# Nanobody mutations against a MIP18 family-like domain

A loop proline, with a methionine close by on either side, marked this site on a MIP18 family-like domain-containing protein from Bacteroidota. A second loop and the helix following it made up most of the remaining surface. All structures and binding outcomes here were predicted by computer, not measured.

Target sequence: MTFDENDKNYDFQRRAEMVLYEVMDPELMVNIIDLGLVYDIDFPAEDKVHVLMTLTSPFCPMGDAIKMGVTNALEKEFPEIEVEIELTFEPAWNYDFVSPEGMMELQNR

Starting nanobody (VHH): QLQLVESGGGLVQPGGSLRLSCEASGFTLSLYVAGWYRQAPGKQRELVAFISQQGYTQYADSVKGRFTISRDNAKNTVYLQMNSLRPEDTAIYYCAAFSFVGGEYYFYWGKGTPVTVSS

Predicted complex (target, then binder):
Amino acid sequence: MTFDENDKNYDFQRRAEMVLYEVMDPELMVNIIDLGLVYDIDFPAEDKVHVLMTLTSPFCPMGDAIKMGVTNALEKEFPEIEVEIELTFEPAWNYDFVSPEGMMELQNR
Amino acid sequence: QLQLVESGGGLVQPGGSLRLSCEASGFTLSLYVAGWYRQAPGKQRELVAFISQQGYTQYADSVKGRFTISRDNAKNTVYLQMNSLRPEDTAIYYCAAFSFVGGEYYFYWGKGTPVTVSS
Repeated sequence: MTFDENDKNYDFQRRAEMVLYEVMDPELMVNIIDLGLVYDIDFPAEDKVHVLMTLTSPFCPMGDAIKMGVTNALEKEFPEIEVEIELTFEPAWNYDFVSPEGMMELQNR
Repeated sequence: QLQLVESGGGLVQPGGSLRLSCEASGFTLSLYVAGWYRQAPGKQRELVAFISQQGYTQYADSVKGRFTISRDNAKNTVYLQMNSLRPEDTAIYYCAAFSFVGGEYYFYWGKGTPVTVSS
């Protein structure tokens, strides 16, 4: 996931990405950024953040837990912000989305 | 028989405390992500707290600082310590356990234990 340096929200997008590294998939114990679960982060309003993300499977029971972690992390970094999470499976997640760091963590577990 | 059984609910005054327990039978709870959901009348069920196999925890913002989830592996039990209870905490509380093993999802629910916070 890369952001456009010329976007007016670029610094906010990078801050959001940084805190989402703290959000773990509770089954795999790898953060959701390194797992490639986050497709985009946008700020459609000054007090709203929109996270486009997926799960490792549409049948993944961890969806509620991951969404709770995302909301908690973003609300801590951006007080009073409204967090909107959009789940999509287009494209469906696959192992090619995992970062090199994420692959090392999966191998070590 | 594989099951989760909640206990510890009841009627309590605002500001009071309760400790919910959830004991697993027929499977080893420490191999699962364990959590507590709640459902108030006419509302959707919501996740309150969870604890991973490794001890990673998260809480809904509405309960942070008041509720604590913990696990006792020797007793095959997960707990929810609820302090500073408010009328809006009134709900049926459900224990849940989740795991992904061998390409399959395992998911267990308890039958729930009611909690009423009222004068």

Numbering is sequential along each chain, not by an antibody scheme. Mutated residues always belong to the nanobody and their contact partners to the target. Each variant was built on and compared with the parent, the best design up to that point.

## Tyrosine in place of Gln53, isoleucine in place of Tyr56

In CDR2, Gln53 had hydrogen-bonded to target Glu27, while Tyr56 had bonded to the Met24 backbone and rested against Met24 and Met29. Predicted binding was reduced, and the parent stayed. No reliable complex emerged, but isoleucine's lack of a hydroxyl for that backbone bond may have contributed.

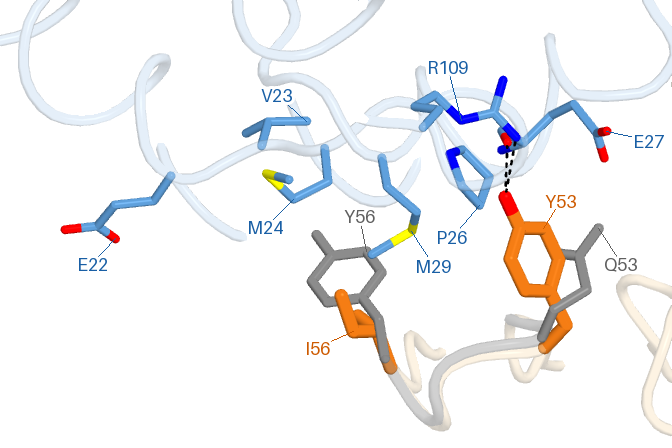
Tyrosine in place of Gln53 and isoleucine in place of Tyr56 near target Met24, Glu27 and Met29, with old side chains gray, new ones orange and target residues blue. Here and below, any dashes link polar atoms that lie close in one sampled model; a bond that most other predictions lack is treated as absent in the text.

## Phenylalanine in place of Ser52, isoleucine in place of Gln54

These CDR2 residues had touched target Pro26 and Met29, respectively. The predicted effect was negative, so neither mutation was kept. The nanobody's placement was uncertain; a ring may have been too bulky beside the proline.

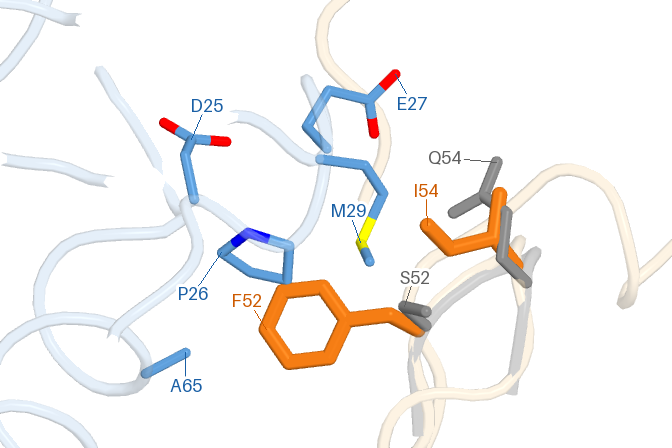
Phenylalanine in place of Ser52 and isoleucine in place of Gln54, overlaid on the parent's pose near target Pro26 and Met29.

## Tryptophan in place of Phe98, arginine in place of Ser99

In CDR3, Phe98 had lain against target Pro61 and Met62, and Ser99 had grazed Glu27. The modelled interface improved greatly, and this variant became the parent.

Trp98 met Phe59 and Pro61, while Arg99 still only brushed Glu27. Among other shifts, nanobody Lys64 gained a hydrogen bond to target Asn72. The larger ring may have covered the hydrophobic loop better, and arginine may have suited the acidic target, but their effects were not separated.

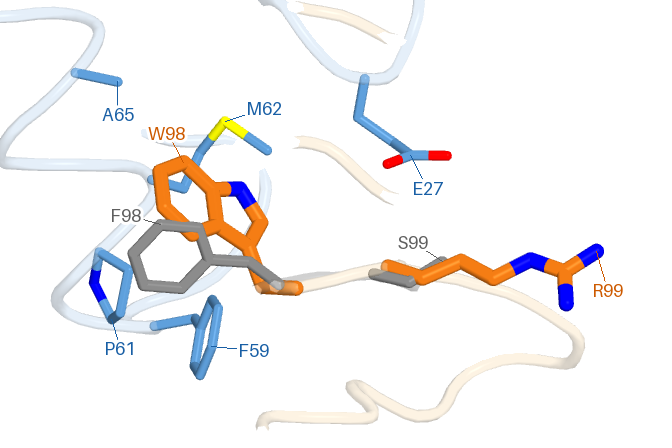
Tryptophan in place of Phe98 and arginine in place of Ser99, with target Glu27, Phe59, Pro61 and Met62.

## Leucine in place of Phe50, histidine in place of Tyr105

Phe50 in CDR2 had bridged target Pro26, Ala65 and Met68, and Tyr105 in CDR3 had contacted Ser57, Phe59 and Met62. The pair was predicted to diminish binding sharply and was dropped. Without a dependable structure, lost packing from two smaller side chains was only a plausible explanation.

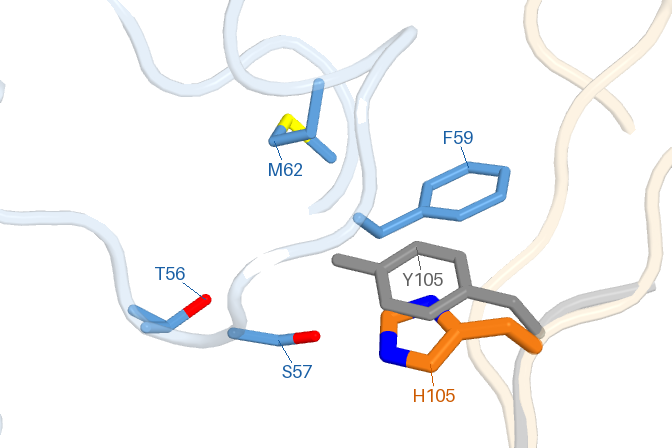
Histidine in place of Tyr105, overlaid on the parent's pose near target Ser57, Phe59 and Met62.

## Valine in place of Gln54, aspartate in place of Phe107

Gln54 had leaned on target Met29, and Phe107 in CDR3 on Phe59 and Pro61. Predicted binding was improved, and both mutations were carried forward.

Val54 kept the Met29 contact, while Asp107 found no consistent partner. A compact nonpolar side chain may have suited the methionine, although neither mutation was tested alone.

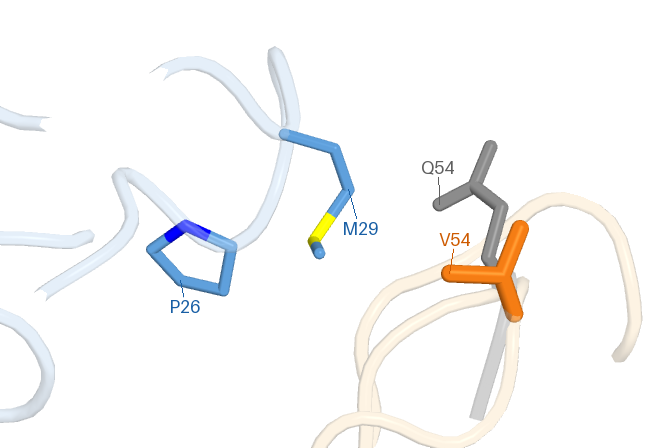
Valine in place of Gln54, with target Pro26 and Met29.

## Isoleucine in place of Phe50, tryptophan in place of Tyr105

Phe50 had touched target Pro26, Ala65 and Met68. In this parent, Tyr105 had hydrogen-bonded to Thr56 and met Cys60 and Pro61. Predicted binding was essentially unchanged, and the parent stayed.

Ile50 lost Met68, while Trp105 gave up the hydrogen bond but added Glu27 and Met62. Wider coverage at one position may have offset a loss at the other.

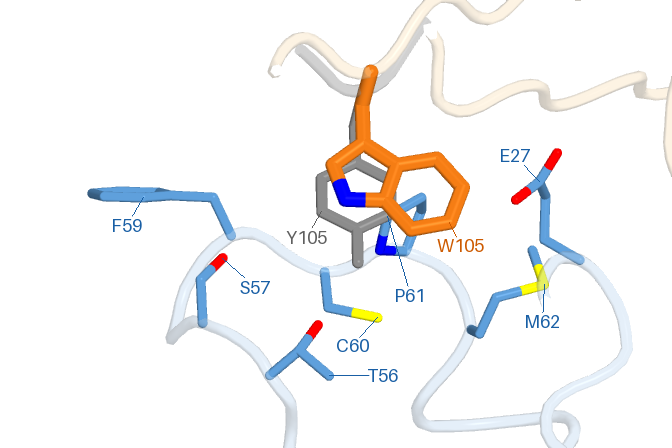
Tryptophan in place of Tyr105, with target Glu27, Cys60, Pro61 and Met62.

## Histidine in place of Tyr56, leucine in place of Tyr59

Tyr56 had engaged target Met24 and Met29, and Tyr59 in CDR2 had bonded to Asn72 through its own backbone. The modelled interface deteriorated badly, and the pair was discarded.

Leu59 preserved its backbone bond, whereas His56 retained only Met29. The shorter ring probably could not reach Met24, making it the likelier cause.

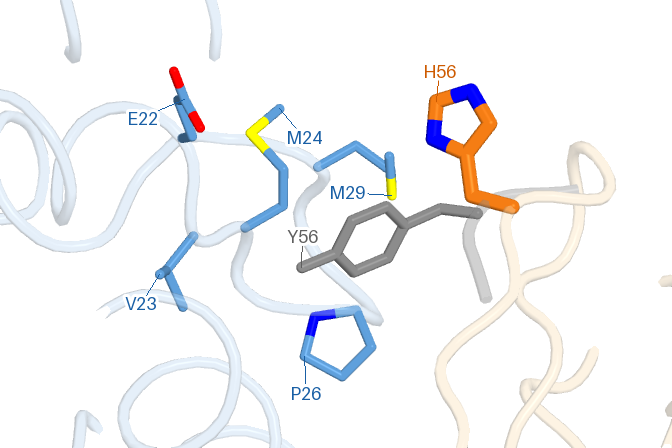
Histidine in place of Tyr56, with target Met24, Pro26 and Met29.

## Histidine in place of Tyr59, valine in place of Trp98

Tyr59 had made its backbone bond to target Asn72, and Trp98 had covered Pro61 and Met62. Predicted binding was reduced, leaving the parent in place. Both replacements kept the same partners, so the contacts did not explain the result, though valine offers less packing surface.

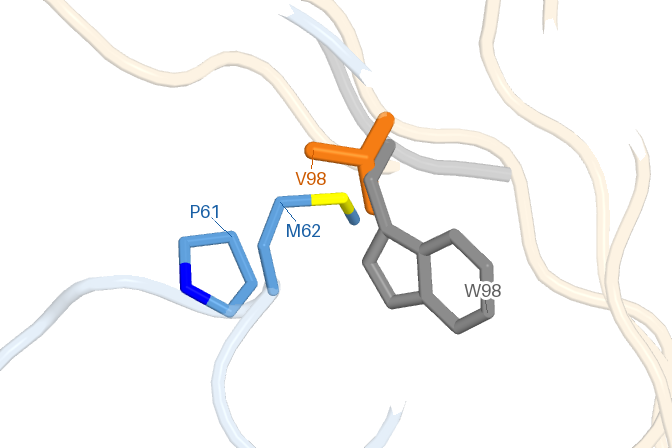
Valine in place of Trp98, with target Pro61 and Met62.

## Tryptophan in place of Phe50, leucine in place of Val54

Phe50 had sat among target Pro26, Ala65 and Met68, with Val54 against Met29. The predicted effect was strongly negative, and neither mutation was retained.

Trp50 lost Met68, Leu54 had no stable contact, and nanobody Tyr56 lost its bond to target Met24. The extra bulk may have displaced CDR2.

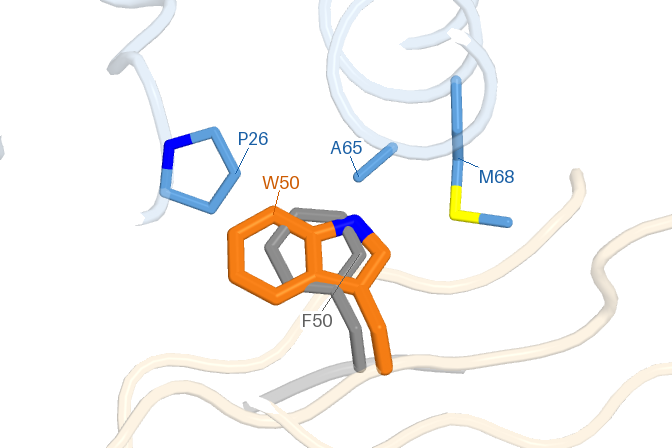
Tryptophan in place of Phe50, with target Pro26, Ala65 and Met68.

## Lysine in place of Tyr56

Tyr56 had lain against target Met24 and Met29 while bonding to the Met24 backbone. This mutation alone was predicted to diminish binding greatly and was dropped. No trustworthy arrangement was found; a flexible, charged chain presumably replaced neither the flat ring nor its well-placed hydroxyl.

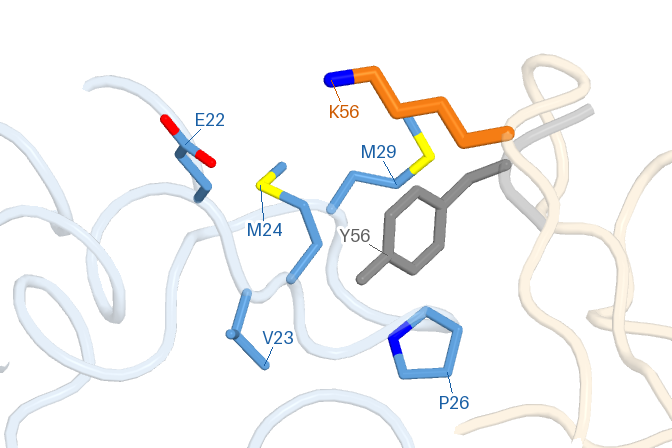
Lysine in place of Tyr56, with target Met24, Pro26 and Met29.

## Glycine in place of Trp98, leucine in place of Arg99

Trp98 had rested on target Pro61 and Met62, while Arg99 had skimmed Glu27 and Met62. Predicted binding was greatly reduced, and the parent stayed. The complex could not be modelled reliably, but removing the ring probably mattered more than altering a marginal contact.

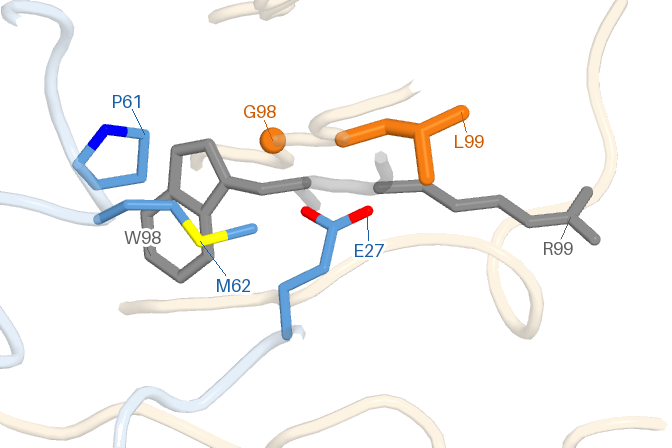
Glycine in place of Trp98 and leucine in place of Arg99, with target Glu27, Pro61 and Met62.

## Threonine in place of Val54, phenylalanine in place of Gln58

Val54 had touched target Met29. Gln58 in CDR2 had run along Met68 and Gly69 on the helix and hydrogen-bonded to Asn72. A strongly negative predicted effect ruled out the pair. The binding geometry was unresolved, though phenylalanine's inability to make that bond was a possible cause.

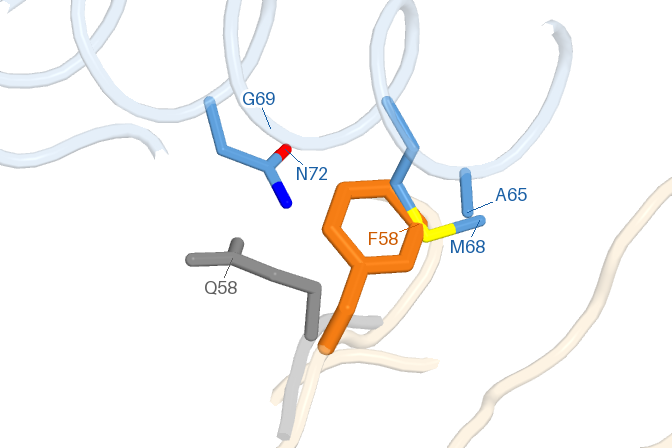
Phenylalanine in place of Gln58, overlaid on the parent's pose near target Met68, Gly69 and Asn72.

## Phenylalanine in place of Ser52, lysine in place of Tyr56

Ser52 had adjoined target Pro26, and Tyr56 had held Met24 and Met29. Predicted binding was sharply reduced, and the variant was set aside. No convincing complex resulted. Lysine alone had already been very costly, so phenylalanine's share remained unclear.

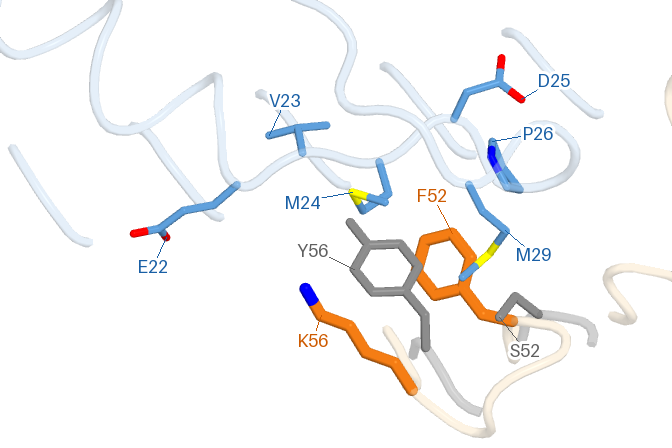
Phenylalanine in place of Ser52 and lysine in place of Tyr56, with target Met24, Pro26 and Met29.

## Glutamate in place of Gln58

Gln58 had contacted target Met68 and Gly69 and bonded to Asn72. Predicted binding stayed about the same, so the parent was retained. Glu58 preserved these interactions, probably because it has nearly the same shape and can still accept a hydrogen bond.

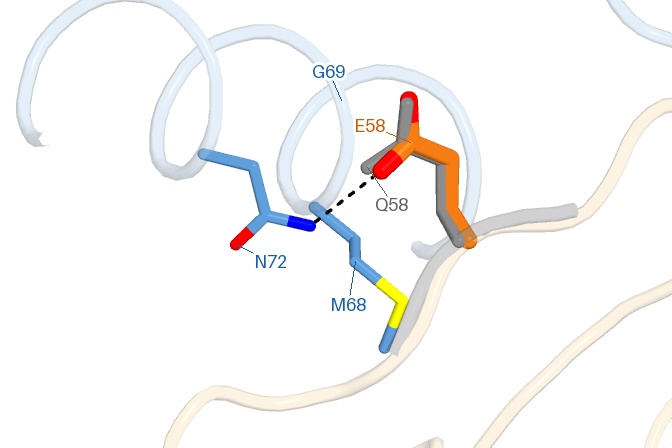
Glutamate in place of Gln58, with target Met68, Gly69 and Asn72.

## Leucine in place of Gln58

The same glutamine had spanned target Met68, Gly69 and Asn72. With leucine, the modelled interface deteriorated severely, and the mutation was dropped.

Leu58 touched Ala65 and Met68 but made no bond to Asn72. Nanobody Tyr56 and Lys64 also lost their hydrogen bonds to the target, suggesting that a polar tip here helped align the wider interface.

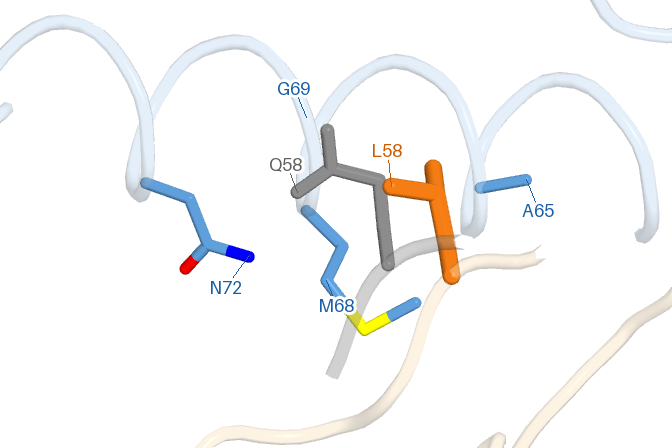
Leucine in place of Gln58, with target Ala65, Met68 and Asn72.

## Glutamate in place of Tyr106

Tyr106 in CDR3 had made no persistent contact with the target. The mutation was predicted to boost binding and joined the parent. Glu106 had no steady partner either, so the contacts offered no explanation; an effect on loop shape was possible.

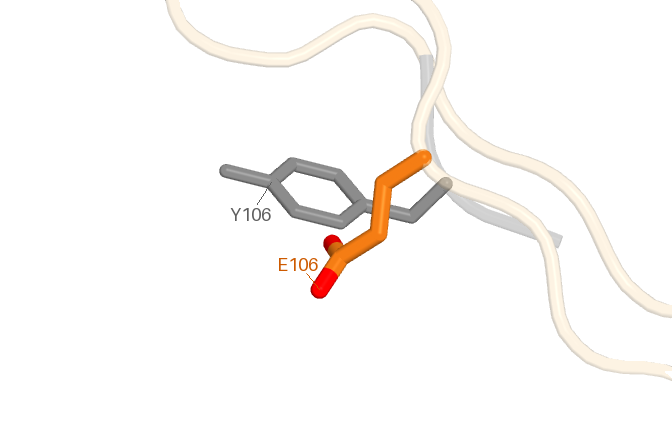
Glutamate in place of Tyr106, with no target residue near enough to draw.

## Glycine in place of Ser52, asparagine in place of Tyr105

Ser52 had met target Pro26, and Tyr105 had covered Ser57, Phe59 and Met62. The predicted effect was strongly negative, and the parent stayed.

Gly52 scarcely reached Pro26. Asn105 hydrogen-bonded to Ser57 and kept Phe59 but lost Met62. The new bond apparently did not compensate for thinner packing.

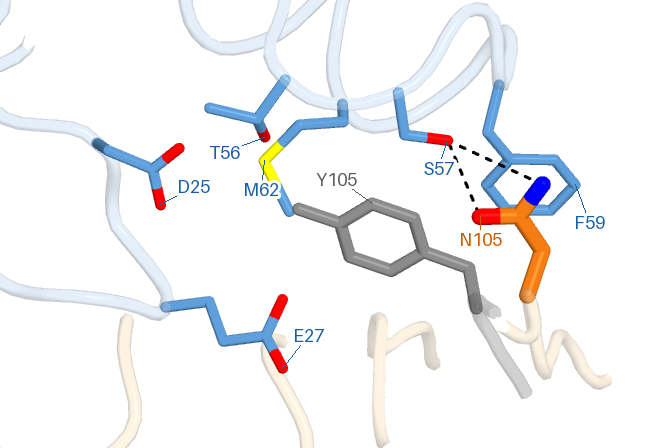
Asparagine in place of Tyr105, with target Ser57, Phe59 and Met62.

## The best design and what the predictions favored

The best design carried Val54, Trp98, Arg99, Glu106 and Asp107. Its predicted binding was greatly improved over the start, and its interface was modelled with confidence.

Final sequence: QLQLVESGGGLVQPGGSLRLSCEASGFTLSLYVAGWYRQAPGKQRELVAFISQVGYTQYADSVKGRFTISRDNAKNTVYLQMNSLRPEDTAIYYCAAWRFVGGEYEDYWGKGTPVTVSS

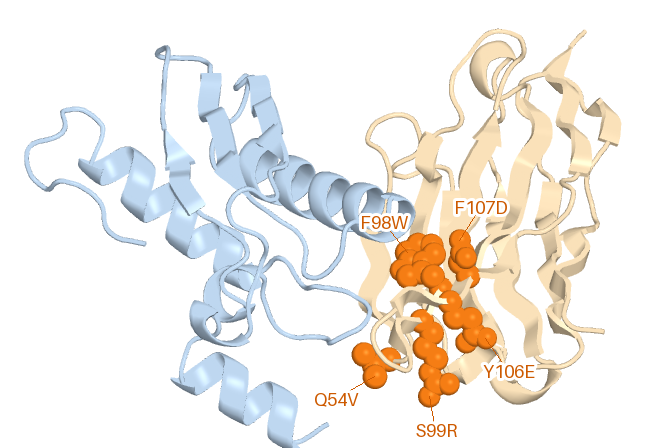
The whole final complex, with the target pale blue, the nanobody pale orange and side chains that differ from the start as orange spheres.

Around the target's Met24, Pro26 and Met29, the predictions favored a closely fitted CDR2. Nanobody Tyr56 supplied both a ring and a hydrogen bond to the target backbone, with small Ser52 and compact Val54 alongside. Phe50 linked this loop to the helix, and isoleucine was tolerated there when paired with Trp105.

Along the helix, they favored glutamine or glutamate at nanobody position 58, bonding to target Asn72. Nanobody Lys64 and the Tyr59 backbone shared that partner, while framework Tyr37 and Leu47 met target Asp64. Over target Phe59, Pro61 and Met62, large aromatics at nanobody positions 98 and 105 fared best, and acidic residues were accommodated at 106 and 107.

The predictions argued most directly against lysine at nanobody position 56 and leucine at 58. Paired mutations also suggested avoiding other replacements for Tyr56, extra bulk at 50 or 52, and smaller side chains at 98 or 105.